Substitutions in a minibinder against a YjgF-like protein

The target is a YjgF-like protein: MSTKTAVRTDKAPPPFPVYNQAIVHEKTVYVSGQLGMCPESKEMLEGSISVRTERALKNMTAVLEAAGSSMDNVLKVVVFLTDMKDFAEVNSVYEKFFGDVKPARSCIAVHQLPLGTDVEIECVAHL

The starting design is a 63-residue minibinder: GFFEEAIRLMERLAETITDPEIKEYAEEQAAVARRKAGRNEDSKSARRFFNWLIDFLEYYANQ

Structure prediction before any mutation:
């Protein structure tokens, strides 16, 4: 019988109470969608979507590390945007966070994201 | 400042939320809204945040 373990770190924004920053089950880490929010101020960063994308990926890094994983272990990413015009700008930041073997990825446009932001990134990784 | 009426509404709604964990989250985000308004941030992104937050708060205040 396998159990699941919640991940919590103050180095990423607190989750909304109905979910966890990540769940570990067996050797797999499931990371909730990360926003371009500062973990300390709890504010969405101003500026270009590049700024928020970088912050979201740093938040994801912190959650993965708290789980005992890393960005190198990411298998699948989903990127949510509110406007596909931002695809290239998001990619220019995103590519800096992954090495030679890029994870699998979907990128989709949605009507709205939490807190009115424009980018959210989730992933699945292995330990 | 510019959004004072909206900020007061957010603060009142957050105060009425009964679920303690949701209330804490809501009060934190209302404080964020107050800080942004105090800096006179009037951007498209700030307006999207304020609108989202009011809808969020109205939902939970009516539970």
């Amino acid at each position: 019988m396998s159990t699941k373990t919640a991940v919590r770190t103050d180095k990423a924004p607190p989750p909304f109470p109905v979910y966890n920053q990540a769940i570990v089950h067996e050797k797999t880490v499931y990371v909730s969608g990360q926003l371009g929010m500062c973990p300390e101020s709890k504010e969405m960063l101003e500026g270009s979507i590049s700024v928020r994308t970088e912050r979201a990926l740093k938040n994801m890094t912190a959650v993965l590390e708290a789980a005992g994983s890393s960005m190198d272990n990411v298998l699948k990413v989903v990127v949510f945007l509110t406007d596909m015009k931002d695809f290239a700008e998001v990619n220019s930041v995103y590519e800096k966070f992954f090495g030679d073997v890029k994870p699998a990825r979907s990128c989709i446009a949605v009507h709205q994201l939490p807190l009115g932001t424009d980018v959210e990134i989730e992933c699945v990784a292995h330990l | 400042g510019f959004f004072e009426e909206a900020i007061r509404l957010m603060e009142r709604l957050a105060e009425t939320i009964t679920d303690p964990e949701i209330k804490e989250y809501a009060e934190e985000q209302a404080a964020v809204a107050r800080r942004k308004a105090g800096r006179n941030e009037d951007s498209k992104s700030a307006r999207r945040f304020f609108n989202w937050l009011i809808d969020f708060l109205e939902y939970y205040a009516n539970q």

All structures and outcomes here are computed rather than measured, with each effect judged by comparing predicted interfaces.

The first mutant, S45L in the binder's third helix, is predicted to strengthen binding. Ser45 only grazes the target's Glu46, whereas leucine rests against both Glu46 and Arg52 of the target. Those residues have charged tips, but their carbon stems can plausibly accommodate a nonpolar neighbor. Nearby, the binder's Ser43 gains a hydrogen bond to target Glu46, although binder Glu41 ends up close to the similarly charged target Glu43. This mutant becomes the working design.

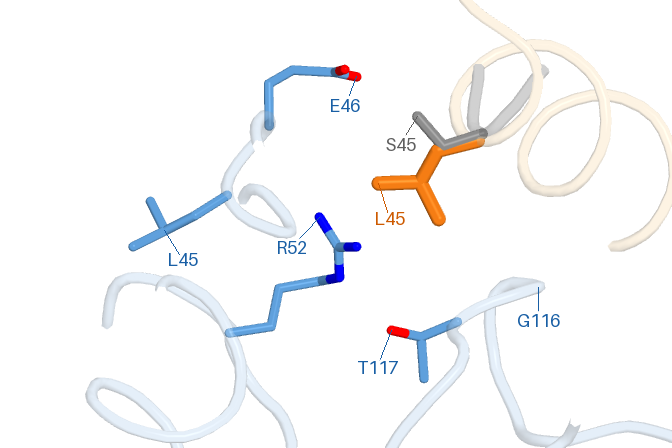
S45L is shown with the old side chain in gray, the new one in orange, and target residues including Glu46 and Arg52 in blue. Only one of the repeated predictions is pictured each time, with dashes for its possible hydrogen bonds; the discussion ignores those that don't recur across predictions.

With Y25R in the second helix and L45Q in the third, predicted binding is greatly reduced. Arg25 still touches target Phe16, as tyrosine does, and also reaches target Pro14, but Gln45 merely skims the patch that leucine covers. The binder's Ile22 and Tyr60 lose contact with Phe16, and its Ser43 loses the hydrogen bond to target Glu46. Both substitutions make a contact residue more polar, and either could be responsible. Neither is kept.

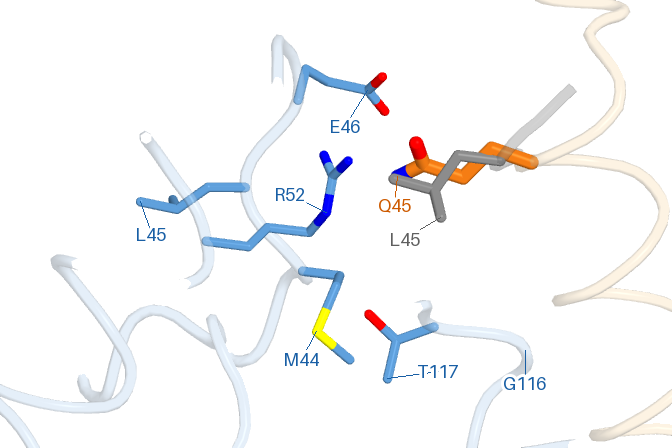
L45Q is shown with target residues including Met44, Leu45, Glu46 and Arg52.

L13A, in the first helix, is computed to be highly unfavorable. Neither leucine nor alanine makes a steady contact with the target here, yet the interface shifts. Binder residues Ile22, Glu28 and Gln29 come away from target Phe16, Lys42 and Leu115, respectively, while the binder's Lys36 and Phe49 find additional partners. Leu13 may support the fold that holds the contact helices in position, and it stays.

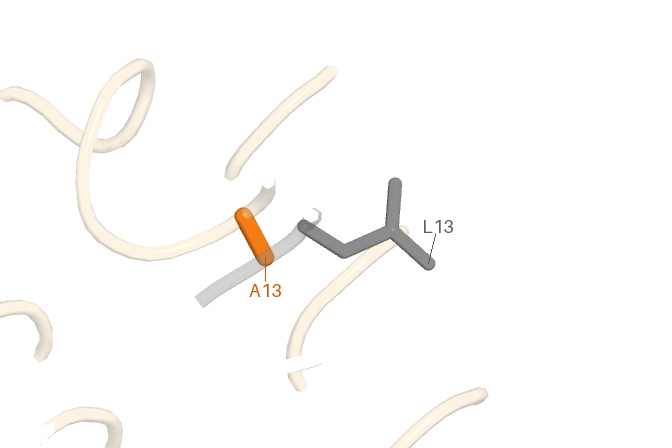
L13A is shown with no target residue close enough to be drawn.

The R39N mutant ranks far worse than the working design. Arg39, in the binder's second helix, forms a salt bridge with target Glu43, while the shorter, neutral asparagine finds no lasting partner. Contacts from binder Val32 to target Lys42 and from binder Leu45 to target Glu46 also disappear. Reach and positive charge seem valuable opposite this acidic residue, and the arginine is retained.

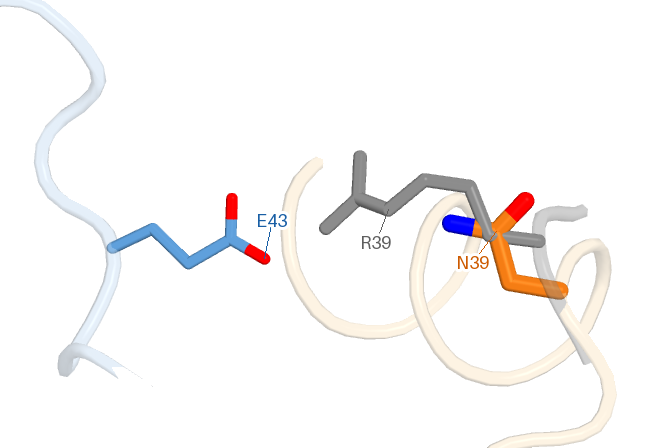
R39N is shown beside the target's Glu43.

Pairing L45D with F56M, both in the third helix, is predicted to diminish binding sharply. In the working design, Leu45 lies against target Glu46 and Arg52, and Phe56 against target Phe16. The mutant cannot be placed reliably on the target, so its contacts are unknown. Aspartate might be repelled by Glu46, and methionine might be a poor replacement for an aromatic ring, but the two effects cannot be separated. Both substitutions are dropped.

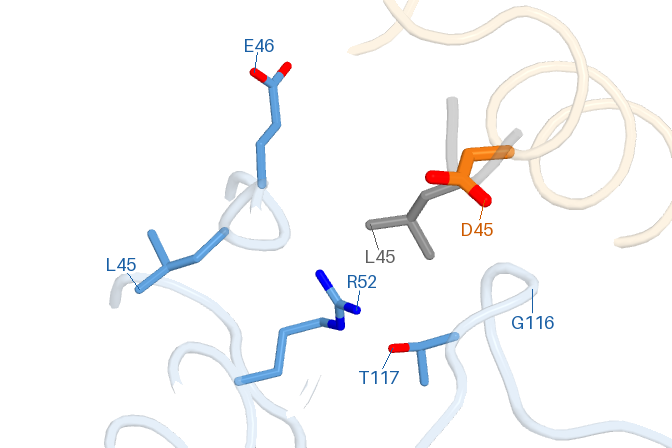
L45D is shown with target residues including Glu46 and Arg52.

E28H and R35E, together in the second helix, are computed to be strongly unfavorable. The binder's original Glu28 leans on target Lys42, while its Arg35 forms a hydrogen bond to the backbone of target Ser41 and a salt bridge with target Glu43. No trustworthy arrangement emerges for this mutant either. Reversing the charge opposite Glu43 is a plausible cause, though the histidine may contribute. The working design stays as it is.

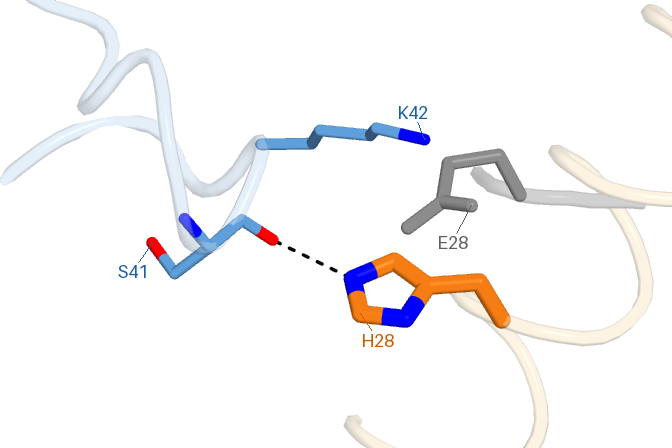
E28H is shown with the target's Ser41 and Lys42.

When Y25W and E28D are combined in the second helix, predicted binding is improved. Tyr25 contacts only Phe16 of the target, but the larger tryptophan spans Phe16, Pro17 and Leu115, linking nonpolar residues from two target loops. Asp28 keeps the contact with target Lys42 and adds a salt bridge to it, while binder Leu45 slips off target Glu46. The broader ring, the new charge pair or both could explain the gain. Both substitutions join S45L in the working design.

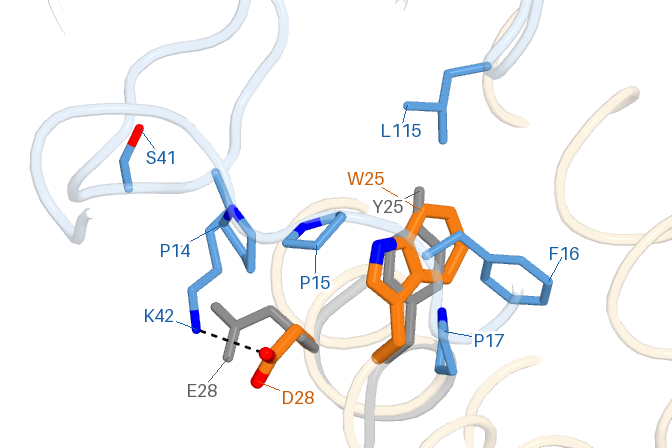
Y25W and E28D are shown with target residues including Phe16, Pro17, Lys42 and Leu115.

S43T, in the loop between the second and third helices, leaves predicted binding essentially unchanged. Threonine preserves serine's hydroxyl group and its hydrogen bond to target Glu46. It also nestles against that glutamate, and binder Leu45 regains its own contact there. The added contact brings no clear benefit, so Ser43 remains.

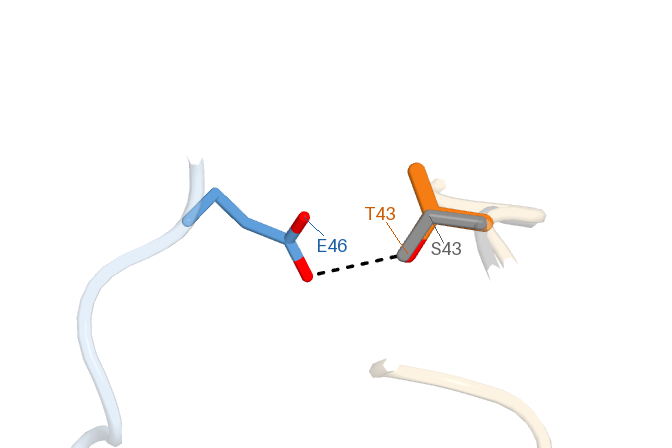
S43T is shown next to the target's Glu46.

A mutant with E41I in the same loop and A46T in the third helix ranks about level with the working design. Binder Glu41 sits near the negative charges of target Glu43 and Glu46, and isoleucine removes that apparent conflict while settling against Glu46. Binder position 46 hardly reaches the target as either alanine or threonine. The binder's Lys36 also gains a hydrogen bond to the backbone of target Met44. These contacts look helpful and do not explain the flat result. Neither substitution is adopted.

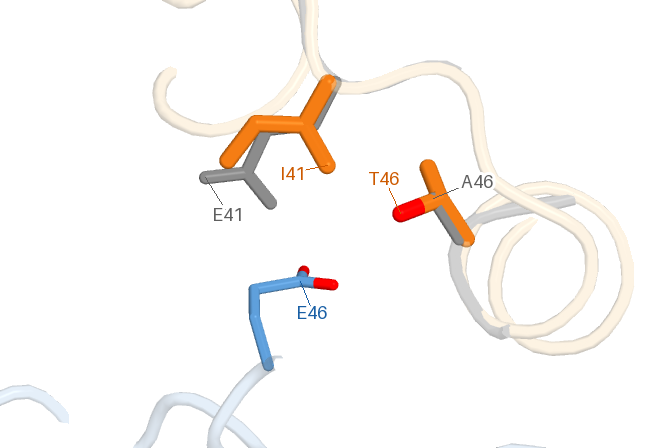
E41I and A46T are shown with the target's Glu46.

E21D, in the second helix, is computed to be roughly neutral. Glutamate and aspartate both lie against target Pro17, so this contact appears to tolerate a side chain one carbon shorter. The working design keeps Glu21.

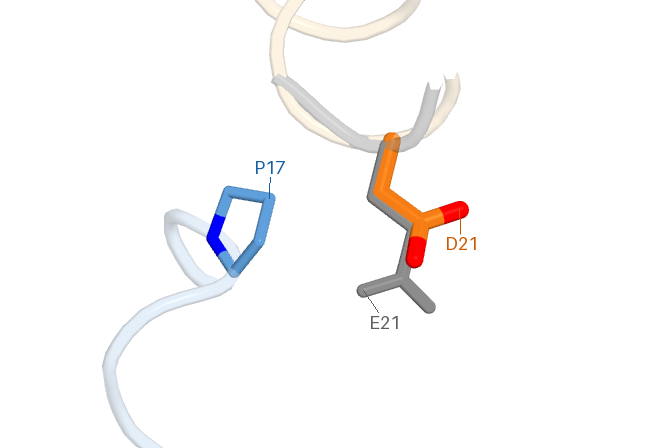
E21D is shown beside the target's Pro17.

F49A, in the third helix, is predicted to weaken binding severely. The ring of Phe49 presses against target Leu115, which alanine can scarcely reach. The binder's Trp25 and Gln29 lose Leu115 too, and Gln29 gives up its hydrogen bond to the backbone of target Lys42. This suggests that the phenylalanine organizes a cluster of contacts around Leu115, and it is left in place.

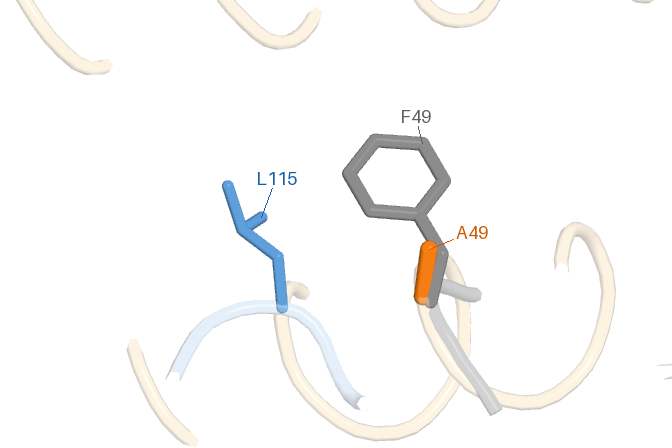
F49A is shown with the target's Leu115.

With E41I alone, predicted binding is about the same as for the working design. Isoleucine again trades the proximity of like charges for contact with target Glu46, and binder Lys36 again bonds to the backbone of target Met44. Any repulsion felt by Glu41 therefore seems to cost little, perhaps because water screens charges in this binder loop. The substitution is not carried forward.

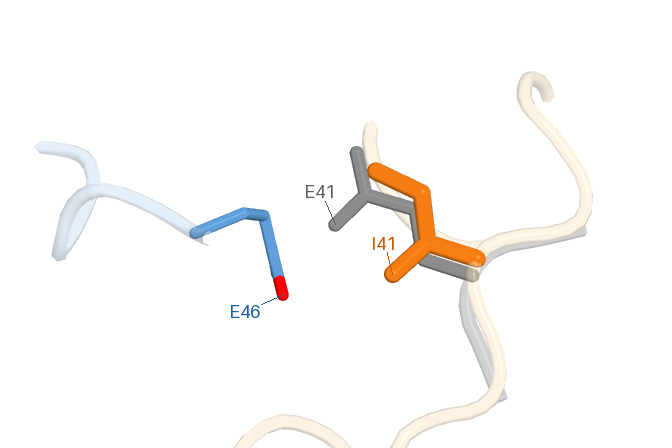
E41I is shown next to the target's Glu46.

The F56G mutant, altered in the third helix, ranks much worse. Phe56 meets target Phe16, whereas glycine has no side chain to offer. Binder Ile22 also loses Phe16, and binder Trp25 and Asp28 no longer rest against target Leu115 and Lys42. New contacts made by the binder's Lys36 and Leu45 do not compensate. The missing ring is a likely cause, although glycine also tends to destabilize helices. Phe56 is kept.

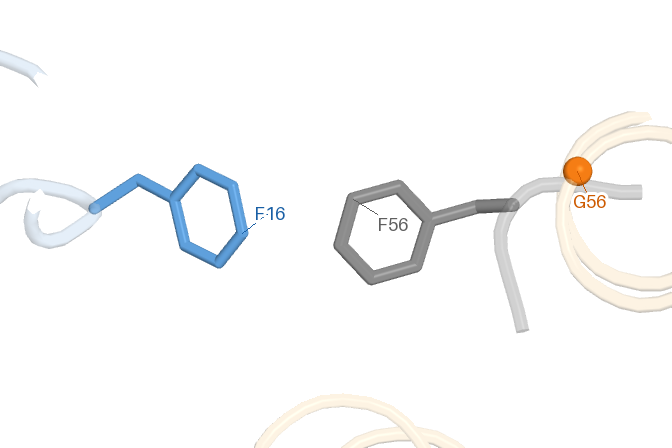
F56G is shown with the target's Phe16.

K36N in the second helix, combined with A46Y in the third, is predicted to diminish binding greatly. Lys36 forms a salt bridge with target Glu46, but asparagine only brushes that residue and target Glu43, and the new tyrosine makes no stable contact. Binder Arg39 loses its salt bridge with Glu43 as well. In exchange, binder Asn40 gains a hydrogen bond to Glu46, and binder Glu41 is no longer near the two glutamates. The lost charge pairing is a reasonable explanation, but the bulky tyrosine may share the blame. Both are discarded.

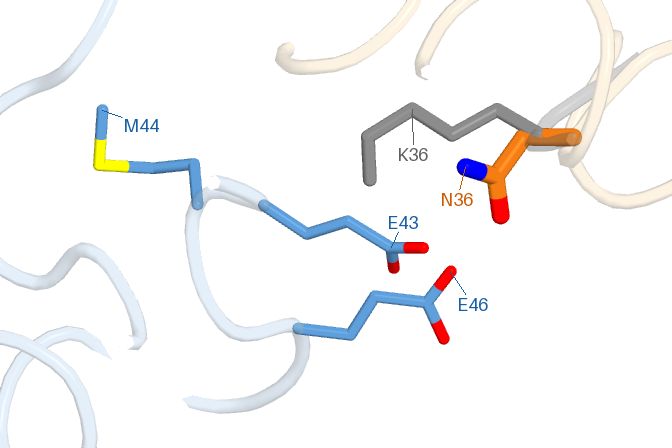
K36N is shown with the target's Glu43, Met44 and Glu46.

For F49L, predicted binding is reduced. Leucine still reaches target Leu115 from the third helix, but the neighboring binder residue Arg48 loses a hydrogen bond to the backbone of target Thr117. The penalty is smaller than with alanine, consistent with a site that rewards nonpolar bulk and is better filled by an aromatic ring. Phe49 stays.

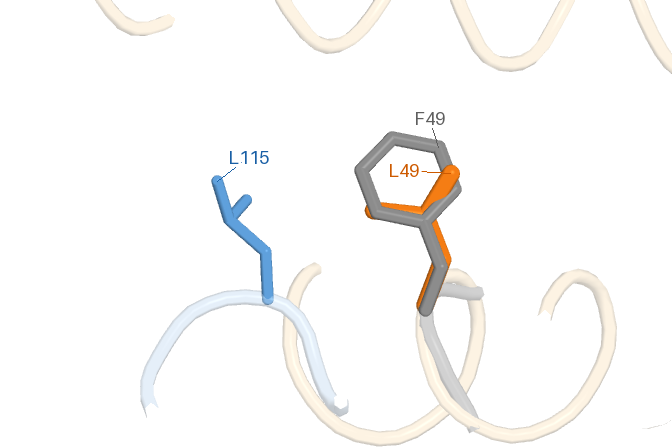
F49L is shown beside the target's Leu115.

Q29R in the second helix, together with A46T in the third, is computed to be unfavorable. Arginine preserves glutamine's hydrogen bond to the backbone of target Lys42, but lies along that lysine instead of target Leu115, and binder Asp28 and Val32 lose their close fit with Lys42. Binder Thr46 forms a hydrogen bond to target Glu46, which binder Leu45 also touches again. Since A46T is tolerated alongside E41I, the arginine is the likelier cause, though it is not tested alone. Neither substitution is kept.

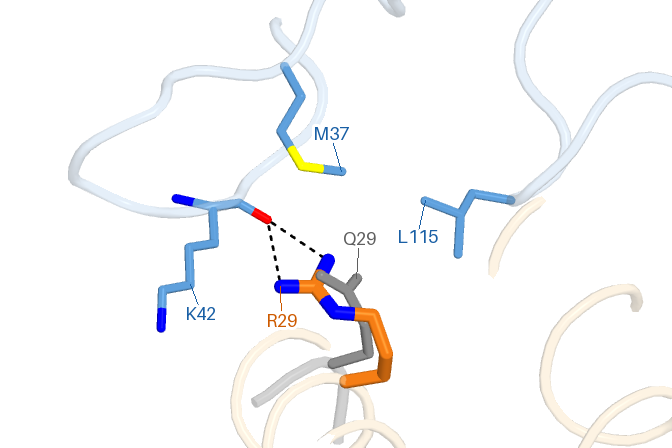
Q29R is shown with the target's Met37, Lys42 and Leu115.

The best design overall carries Y25W, E28D and S45L. It ranks far better than the starting design, and its interface is predicted with confidence.

Its sequence is: GFFEEAIRLMERLAETITDPEIKEWAEDQAAVARRKAGRNEDSKLARRFFNWLIDFLEYYANQ

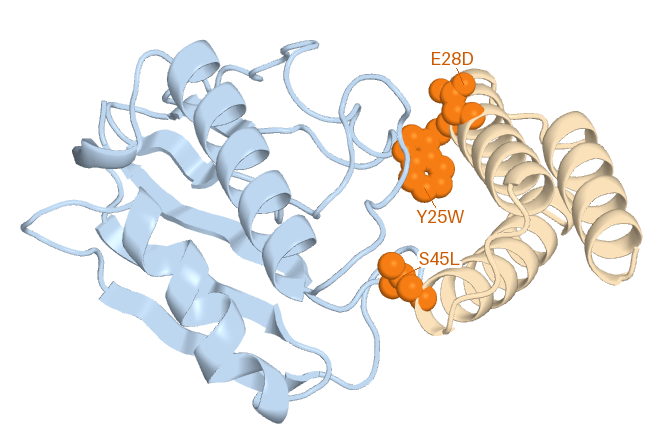
The final complex is shown with the target in pale blue, the binder in pale orange, and the side chains changed by Y25W, E28D and S45L as orange spheres.

The predictions favor a binder that covers the target's nonpolar loop residues with large hydrophobic side chains. The binder's Ile22, Trp25, Phe56 and Tyr60 gather around target Phe16, while its Trp25, Phe49 and Trp52 meet target Leu115. Single substitutions support phenylalanine at binder positions 49 and 56, and leucine over serine at position 45, against target Arg52. Binder Gln29 and Arg48 add hydrogen bonds to the target's backbone.

Along the target's charged loop, the predictions favor complementary charges: long, positive side chains at binder positions 35, 36 and 39 facing target Glu43 and Glu46, and aspartate at 28 facing target Lys42. Of these, only position 39 is tested alone, and the gain with Asp28 cannot be separated from that with Trp25. Binder positions 21, 41 and 43 tolerate the substitutions tried without clear benefit. The changes to avoid, as computed, are shrinking the aromatic anchors, removing or reversing those positive charges, and trimming binder Leu13, which matters despite having no steady contact with the target.